Scientist: The target is a DUF3788 family protein from Bacteria, and the binder is a 65-residue minibinder.
Target sequence: MRPDTPVSGTHQNAFIGRIDEPGAGELGTALGSAKALWDGLVAGIVAQHGADQEWKSYSPKSGWALRLKRGKRTILWLSPFDGCFEVLFILGDKALAAARHSGLSARGLRALEQAIRYPEGTGVRLLVKGPADLPVIQKLAVLKLEH
Starting binder sequence: QPSFEELLEKLANLGGPGDDIFQIIMLLDDRRDDEDDEKKTIKIAARYLKEYKEKEKEKEKEKEQ

Predicted starting complex, target first:
Amino acid sequence: MRPDTPVSGTHQNAFIGRIDEPGAGELGTALGSAKALWDGLVAGIVAQHGADQEWKSYSPKSGWALRLKRGKRTILWLSPFDGCFEVLFILGDKALAAARHSGLSARGLRALEQAIRYPEGTGVRLLVKGPADLPVIQKLAVLKLEH
Amino acid sequence: QPSFEELLEKLANLGGPGDDIFQIIMLLDDRRDDEDDEKKTIKIAARYLKEYKEKEKEKEKEKEQ
């Protein structure tokens, strides 16, 4: 079995090739200093919205992502990278419109502008490297659940 | 007919590093959880699988030219 070693500095899922979901120690090693941001975000969403957590992998080639959901409704996804992580929201048109008029920071508005639109929903992506990245995610989680 | 889970796995196996196919897979899985009609969601997944297979074939033709 050949280990999959991601190239340093790329935004590639940290757990490509893994058959089992990542343990807390492995997640901490991959995320490094971003682990505290990950834990704080997850704990906040769980506490504020009553979210459940579900690790998902669709194949070894996809790696692993954490889904936060309330009932059957997904709030957001977290994808672990080397040294950082990405948050993905899938927003419908009503939620997207509400987000544009909700007083988001410039960073939040750029994430909406850069989002890839599909007939089935719009994927809004936010890379998390520091604590300043978290307030926009917390606001988008509220907006996702309202709409 | 393949199951929804089989379709998502096939899509995931077509994907390259960091590309939009994994966003599409997550979008489809999220949509399935919100949909009343599983057959509709399976048809959407099958359409994306066909589209990505066709893209792969076109890329191979372009390399040979």
Structures and outcomes alike are computed, not measured: models generate the interfaces, and scoring those gives the predicted effects on binding. First substitutions, made together: P17A/R47E. Does this variant bind the target more tightly than the running best, here the starting design, does?

Colleague: No, just as tightly, by the prediction, so the starting design stays the running best. P17 sits in the loop between the binder's first two helices and only brushes the target's Q12; A17 rests against it more fully. On helix 3, the binder's R47 forms a salt bridge with the target's E120, and E47 loses it, as expected when two acids face each other. The level result suggests that this bridge adds little, though a small gain at A17 could be hiding a cost.

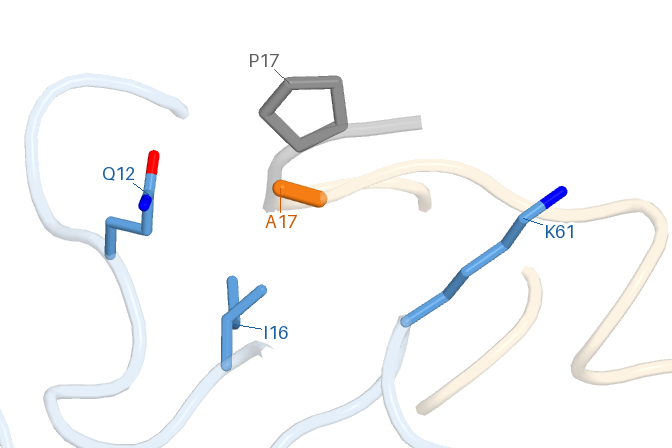
Close-up of P17A, with the old side chain in gray, the new one in orange and target residues Q12, I16 and K61 in blue. Here and below, any dashes link polar atoms that lie close in one sampled model; a bond that most other predictions lack is treated as absent in the text.

Scientist: Next, D33E/Y48N. Is binding to the target preserved in this variant?

Colleague: No, it's predicted to be reduced, and the running best is unchanged. In the running best, D33 on helix 2 makes a salt bridge with the target's R67 and lies against K72. Y48 on helix 3 hydrogen-bonds to E120 and covers part of it. The model of the variant is too uncertain to read new contacts from. D33E keeps the negative charge but lengthens the side chain, while Y48N gives up an aromatic ring. Either could be responsible, and nothing here separates them.

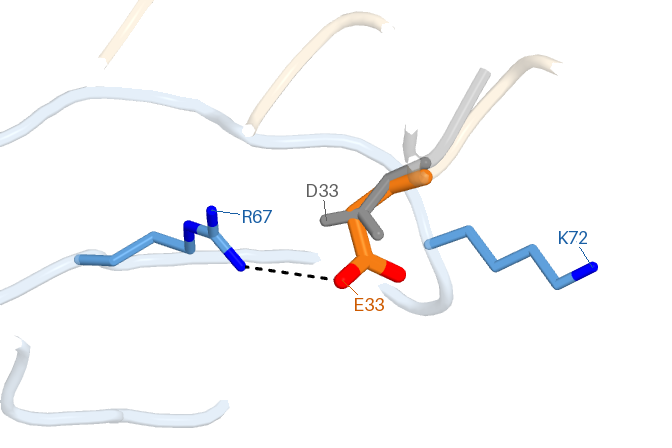
Close-up of D33E, with target residues R67 and K72.

Scientist: And A12K/D29W: will the target be bound less tightly after that pair?

Colleague: Yes, less tightly, according to the predictions, so it isn't carried forward. A12, on helix 1, is a small side chain resting on the target's Y58. D29, on helix 2, forms salt bridges with K56 and R67, and also hydrogen-bonds to Y58 and packs against it. Again the variant has no trustworthy placement, so its contacts can't be listed. A likely factor is that tryptophan has no charge to offer the two basic residues, but the lysine at 12 changes at the same time and may share the blame.

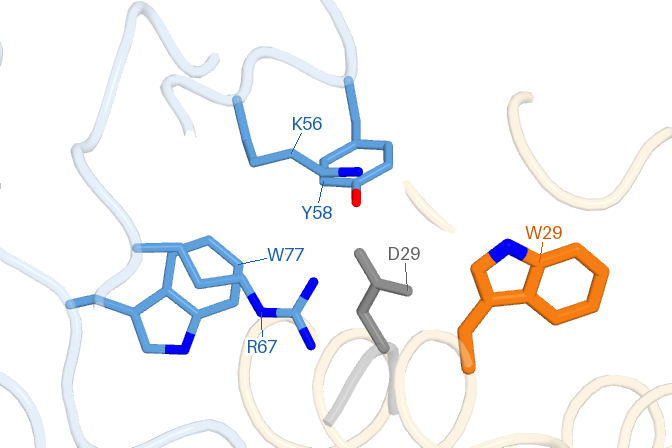
Close-up of D29W, with target residues K56, Y58, R67 and W77.

Scientist: Would E9D hurt how this binder sticks to the target?

Colleague: No, likely no real effect, and the running best stays. E9 is on helix 1 and has only slight contact with the target's Y58 and S59. The shorter D9 has no lasting contact at all. Around it, A12 loses its packing on Y58, while M26 picks up Y58, F22 reaches S59 and P17 meets I16. With so little contact at position 9 to begin with, a level result is unsurprising.

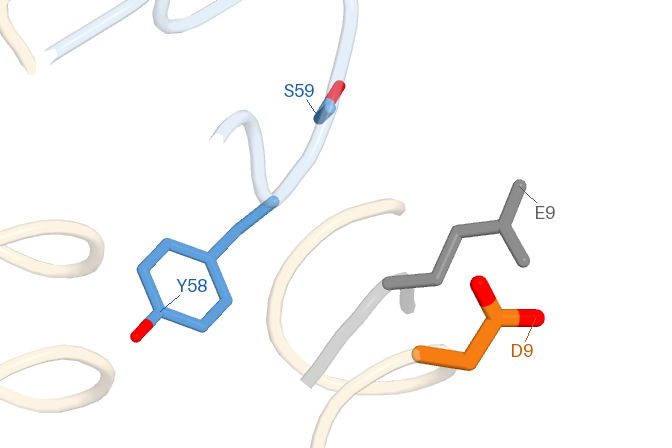
Close-up of E9D, with target residues Y58 and S59.

Scientist: Had the designers chosen A12M/L27F, would the binder have held onto the target more firmly?

Colleague: No, less firmly is the prediction, and the running best holds. A12 is the small residue against the target's Y58. L27, in the middle of helix 2, packs against I90, E120 and G121. Both replacements are larger and still hydrophobic, so greasy character isn't what's lost. Extra bulk in a tight spot is one possible reason, but the variant's placement is too uncertain to show where any clash would fall, or which substitution matters.

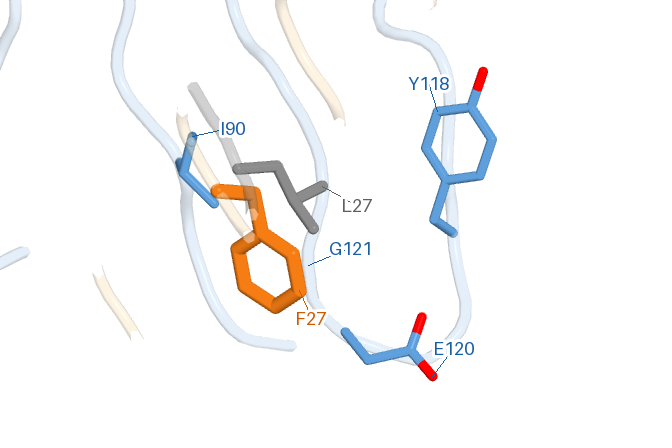
Close-up of L27F, with target residues I90, Y118, E120 and G121.

Scientist: Would you tell me whether the Q23Y/M26V variant binds the target more tightly or more loosely than the running best does?

Colleague: Neither; it's predicted to bind about as well, so nothing is carried forward. Q23, on helix 2, packs on the target's L88 and G123 and hydrogen-bonds to R125. Y23 keeps the bond to R125, adds one to E86 and still covers L88. One turn along, M26 sits on W77 and L88, and the smaller V26 keeps both and reaches I90. Against that, F22 loses S62 and D29 loses its salt bridge with K56. Gains and losses seem roughly to cancel.

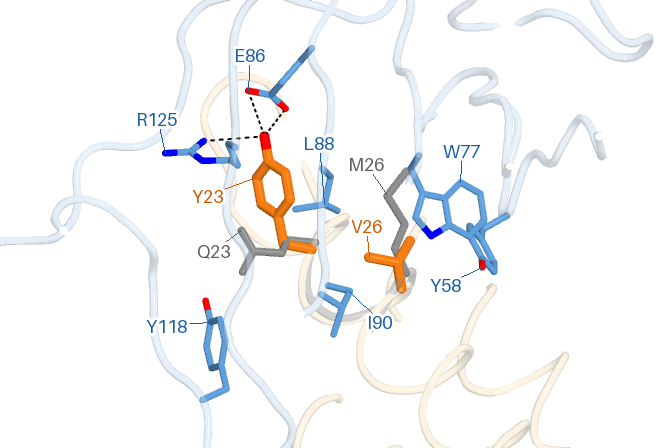
Close-up of Q23Y and M26V, with target residues Y58, W77, E86, L88, I90, Y118 and R125.

Scientist: Does the M26G/D29Y variant bind the target more tightly than the running best does?

Colleague: No, just as tightly, as far as the predictions can tell, and the running best remains. G26 has no side chain, so most of M26's cover over the target's W77 and L88 goes. Y29 gives up the salt bridges to K56 and R67, but hydrogen-bonds to K56 and packs on K56, Y58, R67 and W77. Nearby, D30 swaps its hydrogen bond to T74 for contact with I90, D33 bonds to T74, and L27 and R31 both leave E120. The new ring's broad contact may make up for what is lost, but the pair can't show what either substitution does alone.

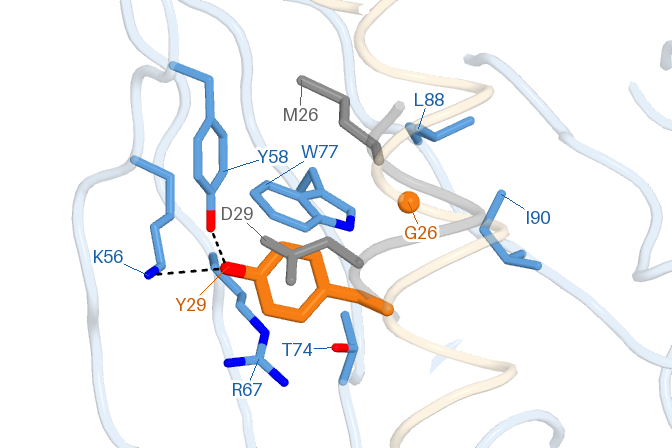
Close-up of D29Y and M26G, with target residues K56, Y58, R67, T74, W77, L88 and I90.

Scientist: D30P/I44L, then. Is binding to the target preserved?

Colleague: No, it's predicted to be sharply reduced, and the running best stays. D30, on helix 2, hydrogen-bonds to the target's T74 and packs on it. I44, on helix 3, packs on E120. The variant's placement can't be trusted, so no new contacts can be read. Proline is a poor fit inside a helix, and helix 2 carries much of this interface, so D30P is the natural suspect. I44L is a mild swap of one greasy residue for another, but it isn't tested apart.

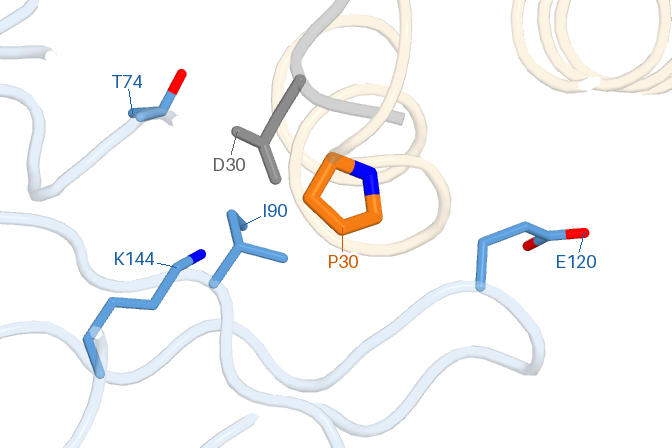
Close-up of D30P, laid onto the earlier design's pose, with target residues T74, I90, E120 and K144.

Scientist: Will the target be bound less tightly after D34N?

Colleague: No, equally tightly, the predictions say, so the running best doesn't change. D34 is near the end of helix 2, where it makes only light contact with the target's K72 and R73. N34 touches R73 alone, just as lightly, and D30 loses its hydrogen bond to T74. Aspartate's charge ought to suit two basic neighbors, but with contact this slight, removing it seems to cost little.

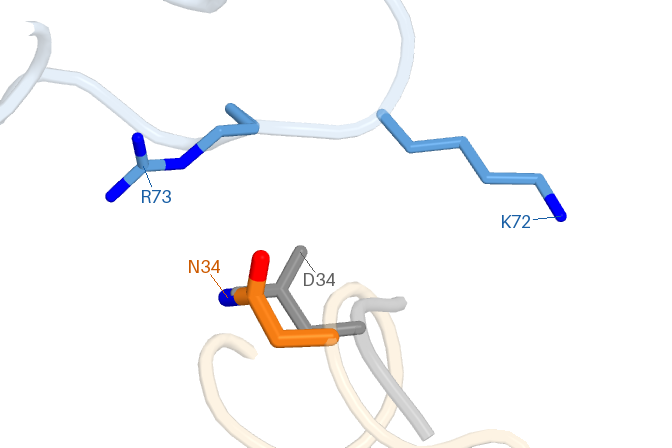
Close-up of D34N, with target residues K72 and R73.

Scientist: Would D30N hurt how the binder sticks to the target?

Colleague: No, likely no real effect, and the running best is kept. D30 hydrogen-bonds to the target's T74 and packs on it. N30 drops both and lies against I90 instead. Since the result is level, the bond to T74 is probably not essential, and this spot appears to accept a neutral polar side chain.

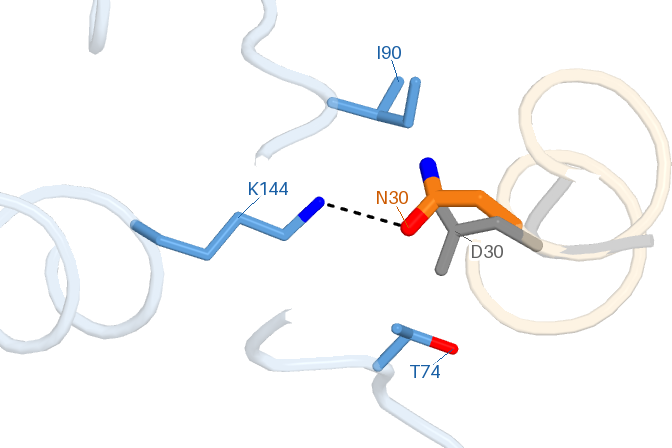
Close-up of D30N, with target residues T74, I90 and K144.

Scientist: Had the designers chosen D20N, would the binder have held onto the target more firmly?

Colleague: Yes, more firmly, by a plain margin in the predictions, so D20N is carried forward and the variant becomes the running best. D20 stands at the start of helix 2 and hydrogen-bonds to the target's Y118. N20 loses that bond and only grazes I116, Y118 and R125. On paper that looks like a weaker hold, so the contacts don't explain the gain.

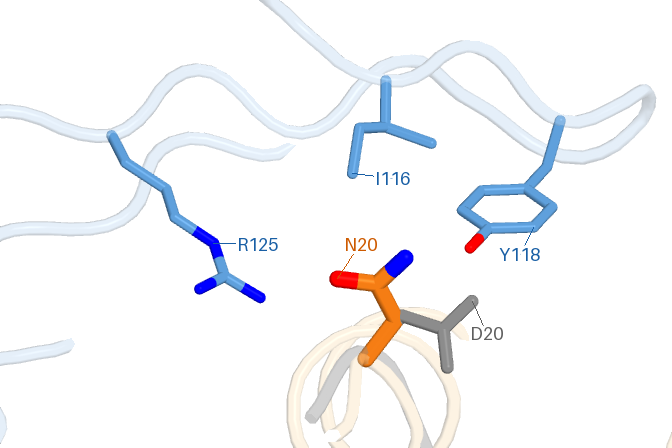
Close-up of D20N, with target residues I116, Y118 and R125.

Scientist: With N20 in place, does G18T make the variant bind more tightly or more loosely than the running best?

Colleague: Neither; it's expected to bind about as well, and the running best stands. G18 is in the loop before helix 2 and has no lasting contact with the target. T18 gains only a slight touch on H11. A residue this far out on the rim has little to win or lose.

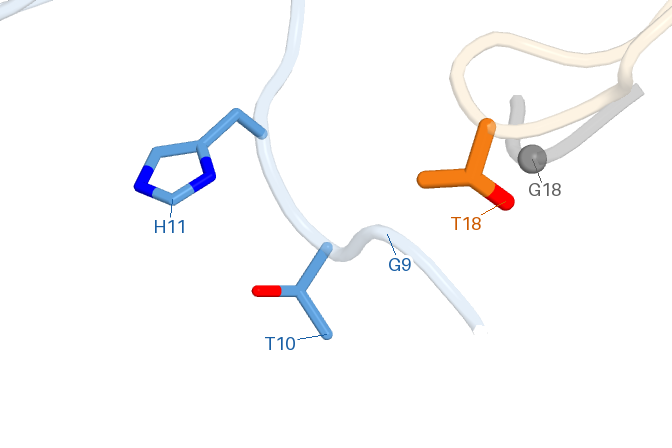
Close-up of G18T, with target residues G9, T10 and H11.

Scientist: Now D29Y by itself. Does that variant bind the target more tightly than the running best does?

Colleague: No, less tightly, in the predictions, so D29 is kept. Y29 makes the same contacts as it does beside G26: a hydrogen bond to the target's K56, and packing on K56, Y58, R67 and W77. What goes is the pair of salt bridges from D29 to K56 and R67. N13 also loses its hydrogen bond to S59, and R31 its contact with E120. The ring apparently doesn't repay the lost charge here. Together with M26G it came out level, but that was judged against the design before D20N, so the two results aren't directly comparable.

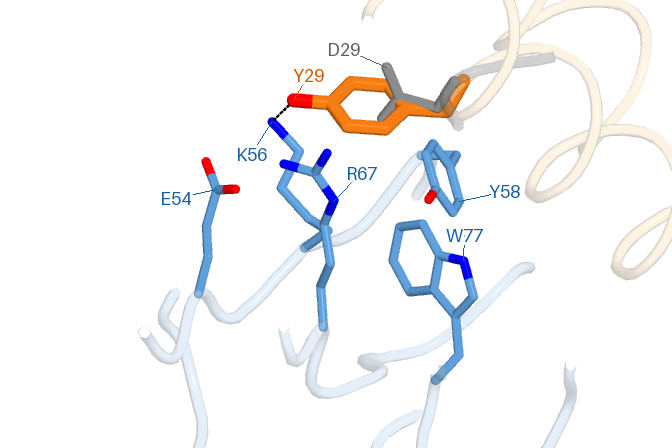
Close-up of D29Y, with target residues E54, K56, Y58, R67 and W77.

Scientist: Is binding to the target preserved in the E9L/I25M variant?

Colleague: No, it's predicted to be reduced, and the running best stays. Neither position changes much: L9 still grazes the target's Y58, and M25, on helix 2, packs on Y58 just as I25 does. The losses are nearby, where N13 gives up its hydrogen bond to S59 and Q23 its bond to the backbone of I116. P17 gains contact with Q12. Those lost bonds may account for the drop, but the contacts don't say which substitution causes them.

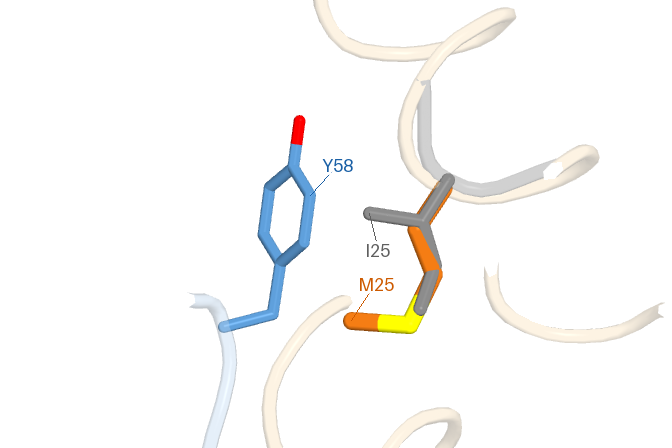
Close-up of I25M, with target residue Y58.

Scientist: Will the target be bound less tightly after Q23E/D30T?

Colleague: No, more tightly, and by a large margin in the predictions, so both substitutions are carried forward in a new running best. Q23 hydrogen-bonds to the target's R125 and to the backbone of I116, and packs on L88 and G123. E23 gives up I116 and G123, but forms a salt bridge with R125, hydrogen-bonds to Y118 and stays on L88. T30 keeps its packing on T74, adds I90 and hydrogen-bonds to W77. Elsewhere, N20 now bonds to Y118, and the backbone of D29 to R67. A negative charge facing R125 is a sensible part of the reason, though the two substitutions aren't separated.

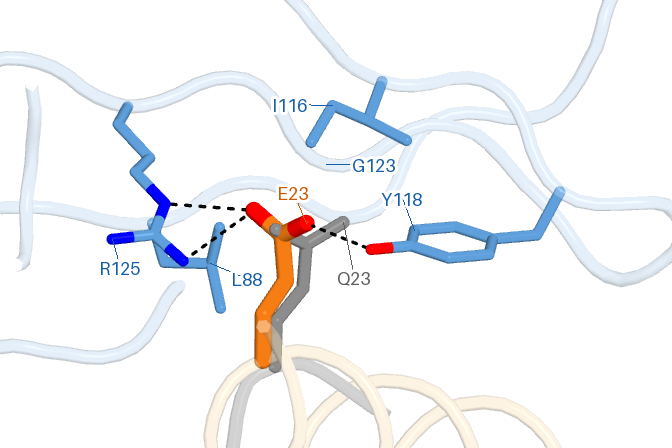
Close-up of Q23E, with target residues L88, I116, Y118, G123 and R125.

Scientist: Would E9K/I24K hurt how this binder sticks to the target?

Colleague: Yes, it's predicted to hurt badly, so neither is kept. I24, on helix 2, packs on the target's Y118, and K24 still lies there. K9 only grazes Y58. The backbone of G15 loses its hydrogen bond to K61, and E23 loses its bond to Y118. Putting a charged lysine where a greasy side chain meets an aromatic ring is a plausible cause, but E9K comes with it and can't be cleared.

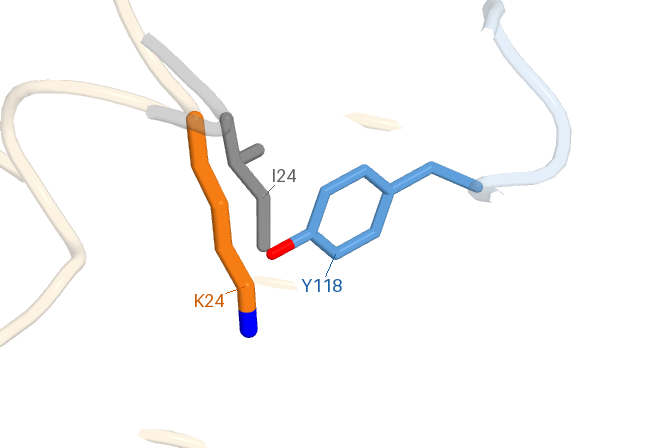
Close-up of I24K, with target residue Y118.

Scientist: And D19S/L27Y: had the designers chosen that, would the binder have held on more firmly?

Colleague: Yes, more firmly, by a plain margin in the predictions, and both are carried forward. D19, in the loop, just touches the target's D4, and S19 touches nothing steadily. L27 packs on I90, Y118, E120 and G121. Y27 keeps I90 and Y118, moves onto P119 and hydrogen-bonds to its backbone. R31 now forms a salt bridge with E120, D33 adds one with K69, and D34 packs on R73, while G15 loses K61 and N20 loses Y118. Tyrosine probably helps by pairing a ring with a polar group, though D19S isn't tested alone.

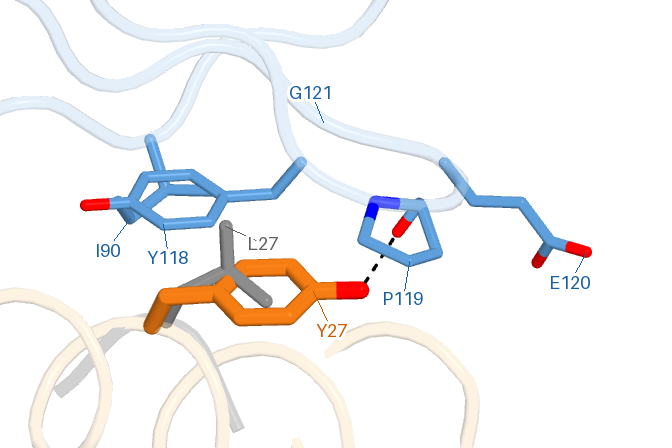
Close-up of L27Y, with target residues I90, Y118, P119, E120 and G121.

Scientist: So which design ends up as the overall best?

Colleague: This last one, predicted to bind far more tightly than the starting design. It carries D19S, D20N, Q23E, L27Y and D30T.
Final binder sequence: QPSFEELLEKLANLGGPGSNIFEIIMYLDTRRDDEDDEKKTIKIAARYLKEYKEKEKEKEKEKEQ

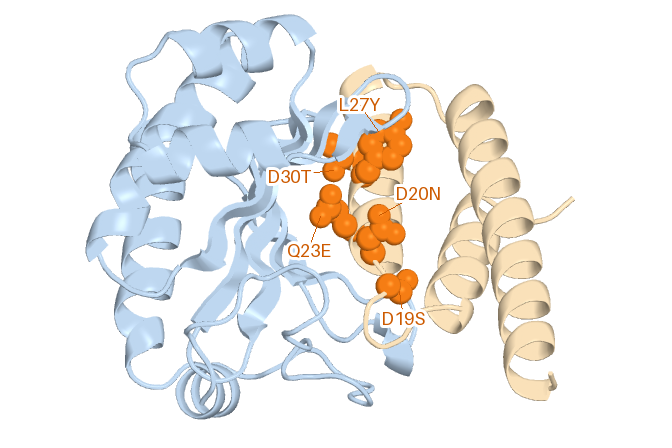
The whole final complex, with the target in pale blue, the binder in pale orange and the side chains that differ from the start as orange spheres.

Scientist: What does this target want from a binder, then?

Colleague: The predictions favor a helix 2 that sets acids against the target's basic residues and greasy or aromatic side chains against its hydrophobic ones. Position 23 wants an acid for R125, and 29 an aspartate for K56 and R67; losing that charge at 29 costs binding when tested alone. D33 faces R67 and K69, and D34 meets R73 and K144, although D34N was harmless in the starting design.

Between the acids, 24 and 26 call for hydrophobic side chains, against Y118 and against W77 and L88. Position 26 has some leeway, since valine and glycine each came out level in pairs. Position 27 favors tyrosine, over I90, Y118 and P119. Position 30 suits a small polar residue such as threonine, near T74, I90 and W77. On helix 1, L8 and the small A12 cover Y58, as does I25 from helix 2. R31 and K40 supply positive charge for E120.

As for what to avoid, the main suspects are proline within helix 2, lysine at 24 and larger side chains at 12, all seen only in pairs. The rim is more forgiving: E9D and G18T change little. The gain from D20N still has no clear explanation, so it's best taken as a prediction and not a rule.